# Editing a nanobody against a MerR-type regulator

The target is a MerR-type HTH transcription regulator domain-containing protein from *Desulfonema limicola*, possibly just one domain of it.

Target sequence: MKKNDYGIGEVTHLTGVTIKQLRYWEEKNLIPKPERIVCGERAYRRYDEELLKLISTMKKLIDEGMTVSGASKKAQEIITDEEIKNMEVKNDA

Starting nanobody, numbered sequentially along the chain: QVQLQESGGGLVAAGGSLRLSCAASGNTQFIRTMGWYRQAPGKERELVASILISGSTYYADSVKGRFTISRDNAKNTVYLAMASLKPEDTAVYYCAAKELRGRRGPRLPESDANYWGQGTQVTVSS

Backbone model:
Amino acid sequence: MKKNDYGIGEVTHLTGVTIKQLRYWEEKNLIPKPERIVCGERAYRRYDEELLKLISTMKKLIDEGMTVSGASKKAQEIITDEEIKNMEVKNDA
Amino acid sequence: QVQLQESGGGLVAAGGSLRLSCAASGNTQFIRTMGWYRQAPGKERELVASILISGSTYYADSVKGRFTISRDNAKNTVYLAMASLKPEDTAVYYCAAKELRGRRGPRLPESDANYWGQGTQVTVSS
């Protein structure tokens, strides 16, 4: 089954978060660890749509002045709220 | 790293009730969906019920109306209330959890599960 996913360079381009920042956020448990795909002797990080959404939301919040830790928590709340709203709209329709 | 600890399994007479609990500990901040799988002897493991952090639920057809899943987000704990138990419900029940990734929705596909408990035996006697 084909997944919609992104490499670390694509995430950097789409969000403006640097490779160093992405590795740091992962190391500090500020984002979930992305899947790794082994290709020969190298392992490549793969980010799916939901992880990309979290990263871009965190970047926006950080640009607005929030700490990285606070942005991680708030971004998760924003995603949860969007999911709830989508279910409410579907149920009302 | 997340650890899942099940409790509440045991032996119960047909028609009886049982309540399973599964507590998540460790780095639980990214857990979105929790749920229960079961595996009876000689059968494939099947999804029984699952629940999103928002409260939305999924139930397998075989348990609808008899089982109720709920969760306490503050305790990172999911519960499965099982009523009107049948001998066919006899199985090892496994807690499973999914992080913020993969498919949205309350269903917890096996390939999306990041963490699994050790399982708890439920035996329903005639």

Every structure and every effect on binding described here is a computational prediction rather than a measurement.

## CDR3 and the target surface around E50

The first step, R104G, leaves the nanobody a much weaker predicted binder. In the starting design, R104 of CDR3 lies against the target's E50 and forms a salt bridge with it. Glycine removes the charge and loosens the backbone, and the variant finds no reliable position on the target. At this stage the interface seems to depend on the arginine.

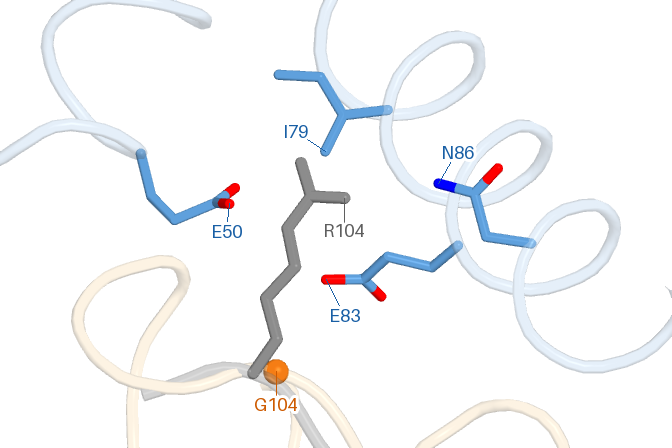
R104G near the target's E50, I79 and E83, with the old side chain in gray, the new one in orange and target residues in blue. Only one of the repeated predictions is pictured each time, with dashes for its possible hydrogen bonds; the text counts only contacts that most of the models share.

L100Y, also in CDR3, yields a binder expected to grip the target more firmly than the starting design. The leucine touches the target's E50 and I79. Tyrosine reaches P32, E50, L51, L54 and Q76, and hydrogen-bonds to Q76, while the binder's R32 stops packing against target T80. A broad ring with a polar tip probably suits this largely hydrophobic patch with its polar rim. Y100 is carried forward.

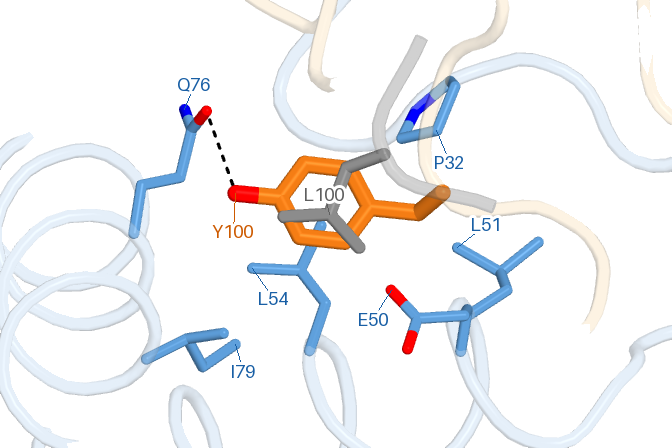
L100Y among the target's P32, E50, L51, L54, Q76 and I79.

Modeled together, L52Y and Y100N appear to impair binding severely. L52, in CDR2, only grazes the target's E83, whereas Y100 covers the patch just described. With both replaced, no convincing complex forms. Asparagine is probably too short and polar to stand in for the ring, but a bulky tyrosine at 52 could also be responsible.

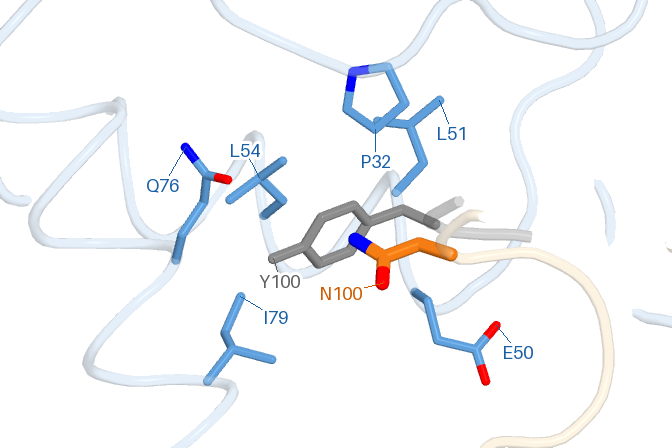
Y100N beside the target's P32, L51, L54 and Q76.

With the CDR3 edits R103P and A113V, predicted affinity goes up. R103 forms a salt bridge with the target's E49 but also presses against the like-charged K2. Proline makes no lasting target contact, nor does either residue at 113, while Y100 adds target I79 to its neighbors. Relief of repulsion or a stiffer loop might help, though neither edit can be credited alone. Both join the best design so far.

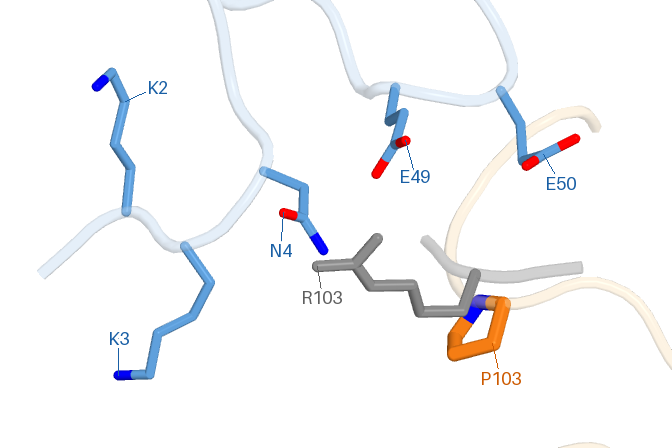
R103P near the target's K2, E49 and E50.

Y100E makes the nanobody a far weaker predicted binder, with no dependable docking. The edit trades a ring resting on the target's P32, L51, L54 and I79 for a carboxylate. Burying a charge among nonpolar side chains is costly, and the target's E50 would probably repel this one.

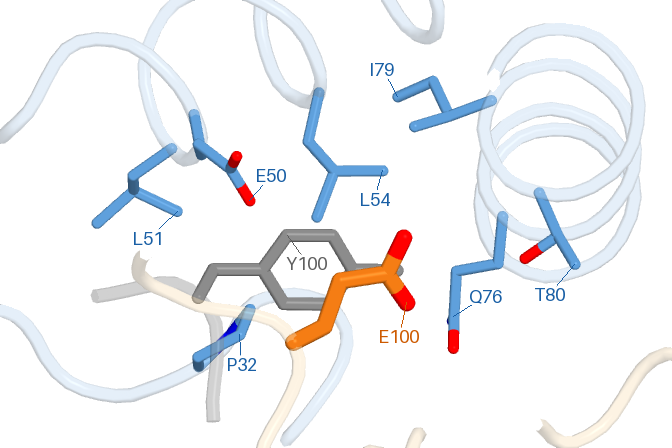
Y100E amid the target's P32, E50, L51, L54 and I79.

## CDR1, CDR2 and the neighboring ring site

F30S yields a binder expected to hold the target much less firmly than the best design so far. F30, in CDR1, nestles against the target loop from N29 to P32 and against Q76. With serine, the prediction no longer settles on a binding arrangement, presumably because so small a side chain leaves that surface uncovered.

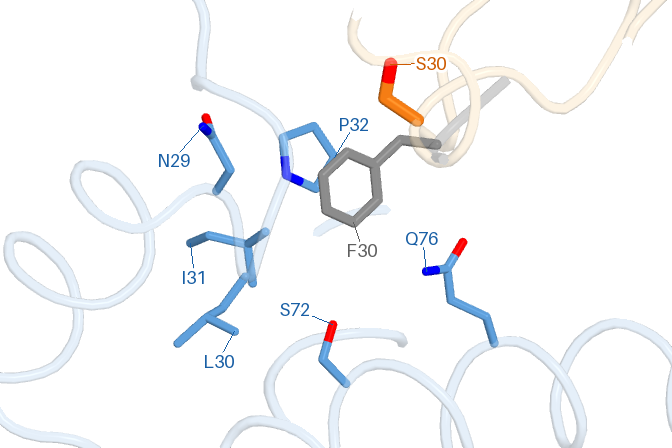
F30S, with the variant laid onto the earlier design's pose, beside the target's N29, L30, I31, P32 and Q76.

The next step models I53G, which appears to damage binding badly. I53, in CDR2, merely brushes the target's T80, yet the glycine variant cannot be placed with confidence. That slight contact does not explain the loss. The isoleucine may instead support the shape of the binder's own loops.

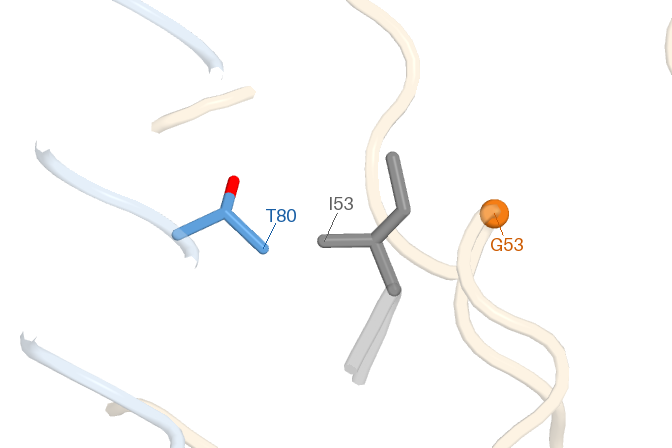
I53G next to the target's T80.

Predicted affinity for the variant with S54K and Y100F drops sharply. In CDR2, the new lysine keeps serine's contact with target I84, reaches T80 and forms a salt bridge with D81. Phenylalanine, lacking the hydroxyl, loses the hydrogen bond to target Q76 and rests only on Q76 and I79.

The rest of the interface rearranges too. The binder's R32 and K98 replace R104 as salt-bridge partners of target E50, and R101 bonds to the backbone of target K33. The binder's R32 loses its hydrogen bond to target T80, and its S56 leaves target M87. Either edit could drive this shift, and the new salt bridges evidently do not compensate.

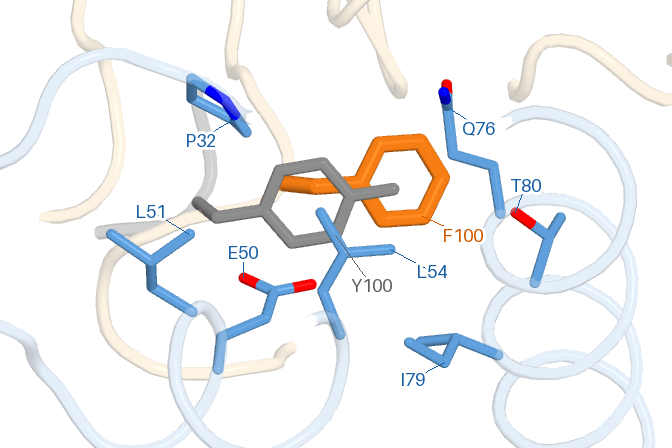
Y100F among the target's P32, E50, L51, L54, Q76 and I79.

Y100I leaves a much poorer binder in the prediction, without a well-defined complex. Isoleucine is hydrophobic, but it can neither span the patch as tyrosine does nor hydrogen-bond to the target's Q76. The original leucine did support a complex, so shape may matter as well: isoleucine branches right beside the backbone.

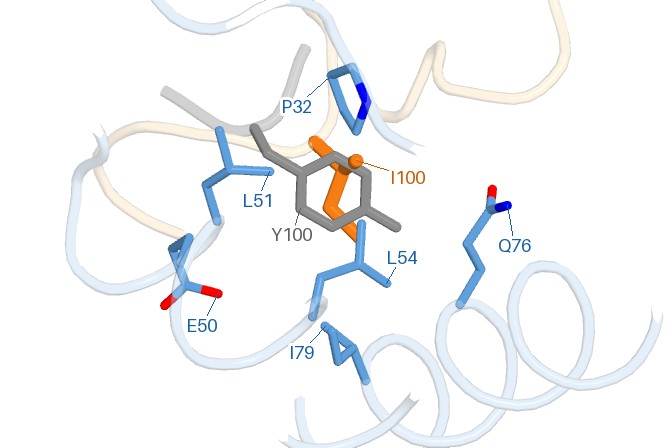
Y100I facing the target's P32, L51, L54, Q76 and I79.

L52S gives a binder modeled to grip more firmly than the best design so far. Leucine only skims the target's E83 and M87, whereas serine hydrogen-bonds to E83. The binder's S54 now also touches and hydrogen-bonds to that glutamate, and its R101 packs against target E35. A small hydroxyl group seems a better partner for a carboxylate than a hydrocarbon is, and may let CDR2 sit closer. S52 is kept.

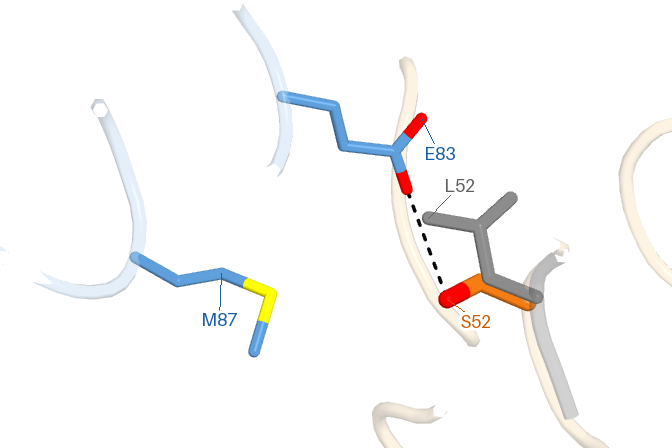
L52S beside the target's E83 and M87.

When N27T is modeled, binding appears essentially unaffected. Asparagine and threonine at this CDR1 position both make only glancing contact with the target's N29, so there is probably little to gain or lose in the swap. The best design so far retains N27.

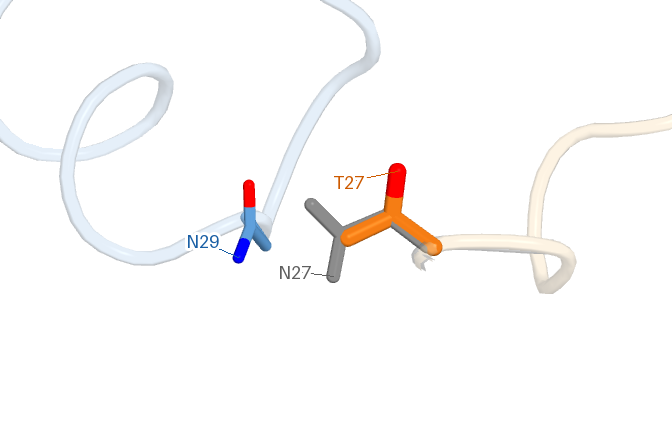
N27T near the target's N29.

## CDR3 along the target's E35, D48 and helices

Predicted affinity for the R101Q variant falls steeply. R101 lies against the target's E35 and D48 and forms a salt bridge with E35. Glutamine still touches E35 but loses both the bridge and the contact with D48. Elsewhere, the binder's Y100 stops packing on target Q76, while its N27 moves against target N29. This acidic spot seems to call for a positive charge, which a neutral amide cannot supply.

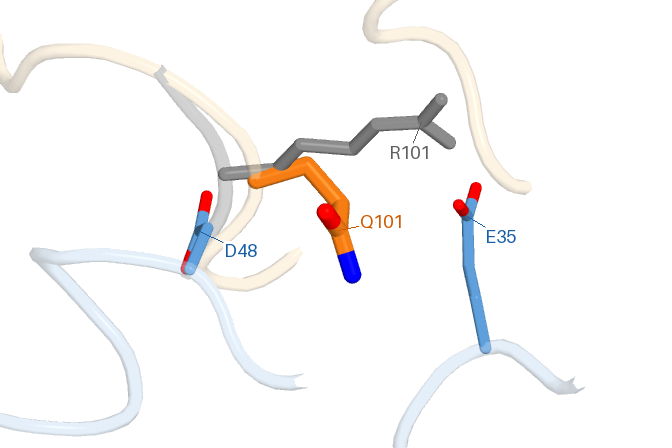
R101Q with the target's E35 and D48.

E99R and G105P together leave a far weaker predicted binder that fails to dock consistently. E99 has only a marginal contact with the target's P32, while the backbone of G105 hydrogen-bonds to target E83. Proline has no backbone NH to donate and restricts the loop, and arginine reverses the charge at 99. This step cannot separate the two effects.

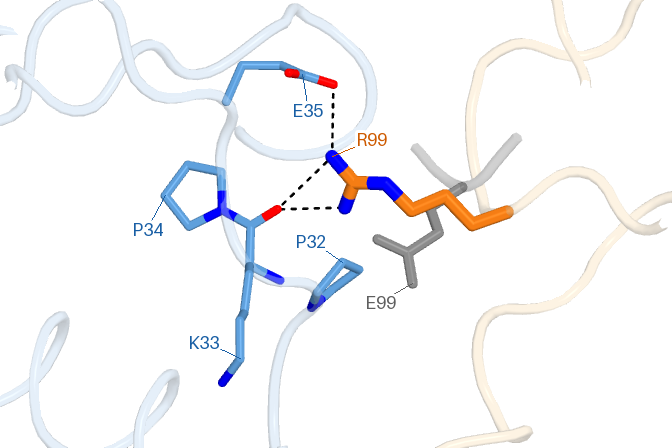
E99R alongside the target's P32, K33, P34 and E35.

Y100E, now tried on the design carrying S52, again yields a binder expected to grip much less firmly. The tyrosine's packing and its hydrogen bond to target Q76 give way to an uncertain placement. The added hydrogen bonds from CDR2 apparently cannot offset an acid in this patch.

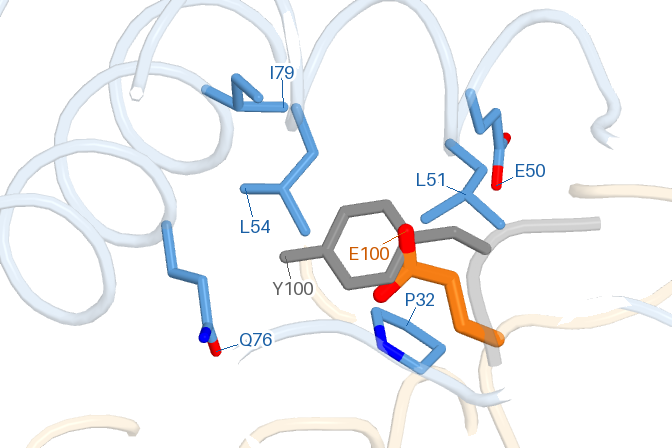
Y100E against the target's P32, E50, L51, L54 and Q76.

In the model, R101T appears to undermine binding heavily, and no trustworthy complex emerges. Threonine has neither the charge for a salt bridge to the target's E35 nor arginine's reach toward D48. Together with the glutamine result, this suggests that polarity alone is not enough here.

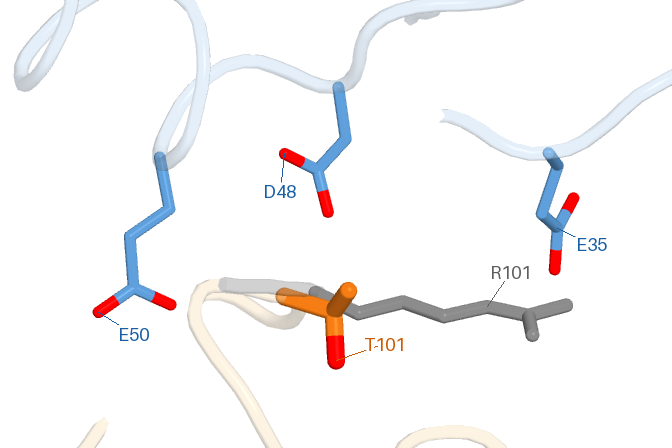
R101T near the target's E35, D48 and E50.

For G102L, predicted affinity goes down by a wide margin. G102 hydrogen-bonds through its backbone to the target's D48, and the leucine variant has no clear bound position. Leucine could in principle make the same bond, so the likelier problem is crowding or a backbone conformation that only glycine adopts easily.

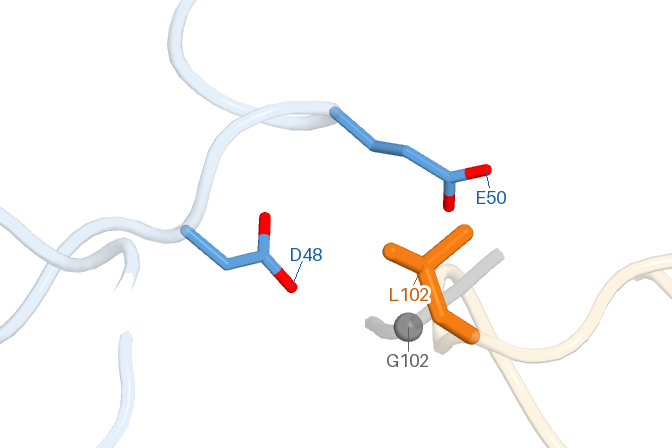
G102L next to the target's D48 and E50.

R104G, applied to the best design so far, leaves an about equally good predicted binder. By now R104 lies against the target's E50, I79 and E83 and forms salt bridges with E50 and E82, though it also sits near the like-charged K53. Glycine only grazes E50 and E83. The binder's S54 loses its contacts with target E83 and its R101 packs less on target E35, while its Q29 gains a backbone hydrogen bond to target Q76.

The same edit was very costly in the starting design. Perhaps the edits adopted since then hold the complex well enough to make this arginine dispensable, a reminder that an edit's effect depends on its background. With nothing gained, R104 stays.

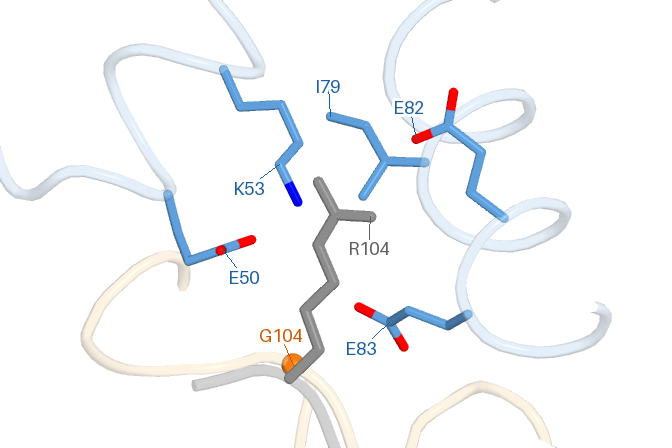
R104G among the target's E50, K53, I79, E82 and E83.

## The aromatic sites around target P32 and Q76

Y100R yields a binder predicted to hold on far less firmly than the best design so far, with no settled docking. Arginine might look attractive so near the target's E50, but tyrosine also covers P32, L51, L54 and I79 and bonds to Q76. A flexible, charged side chain probably fits that mostly nonpolar surface poorly.

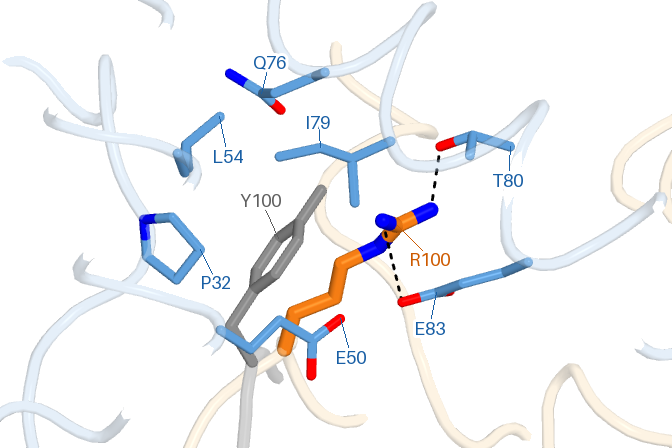
Y100R near the target's P32, E50, L54, Q76 and I79.

F30M, once modeled, appears to weaken binding greatly. Phenylalanine's packing against the target's N29, L30, I31, P32 and Q76 is replaced by no definite interface. Methionine is sizable and hydrophobic, yet it fails as serine does, which suggests that the flat, rigid ring itself matters.

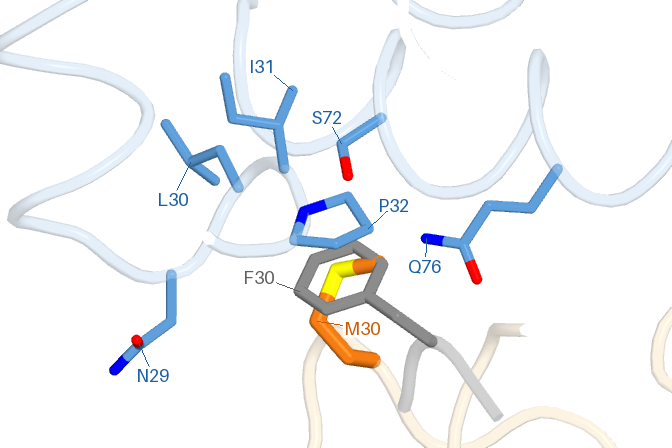
F30M beside the target's N29, L30, I31, P32 and Q76.

## The whole interface

The best design overall carries L52S, L100Y, R103P and A113V. It is predicted to bind far better than the starting nanobody, and its interface is modeled with confidence.

Final sequence: QVQLQESGGGLVAAGGSLRLSCAASGNTQFIRTMGWYRQAPGKERELVASISISGSTYYADSVKGRFTISRDNAKNTVYLAMASLKPEDTAVYYCAAKEYRGPRGPRLPESDVNYWGQGTQVTVSS

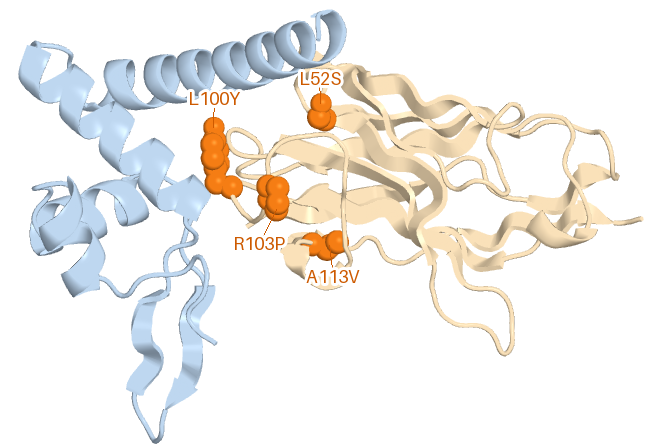
The final complex, with the target in pale blue, the binder in pale orange and the side chains that differ from the start as orange spheres.

The predictions favor an aromatic core. The binder's F30 covers the target loop from N29 to P32, and its Y100 fills the adjoining patch on L51, L54 and I79 while hydrogen-bonding to Q76. Serine and methionine at 30 fare badly, as do isoleucine and charged residues at 100, and the original leucine there is less favored than tyrosine.

Around that core, the target offers acidic side chains. The predictions favor arginine at binder position 101 for target E35, and glycine at 102, whose backbone meets target D48. Target E83 pairs well with a small hydroxyl at binder position 52, and is also held by the binder's R32, S54 and G105 backbone. Positive charge is not needed everywhere: the binder's R103 is lost in a favorable pair of edits, and its R104 becomes replaceable by glycine in the final background.

What the predictions disfavor is giving up either ring, neutralizing position 101, adding bulk at 102, or cutting I53 back to glycine, however little it touches the target.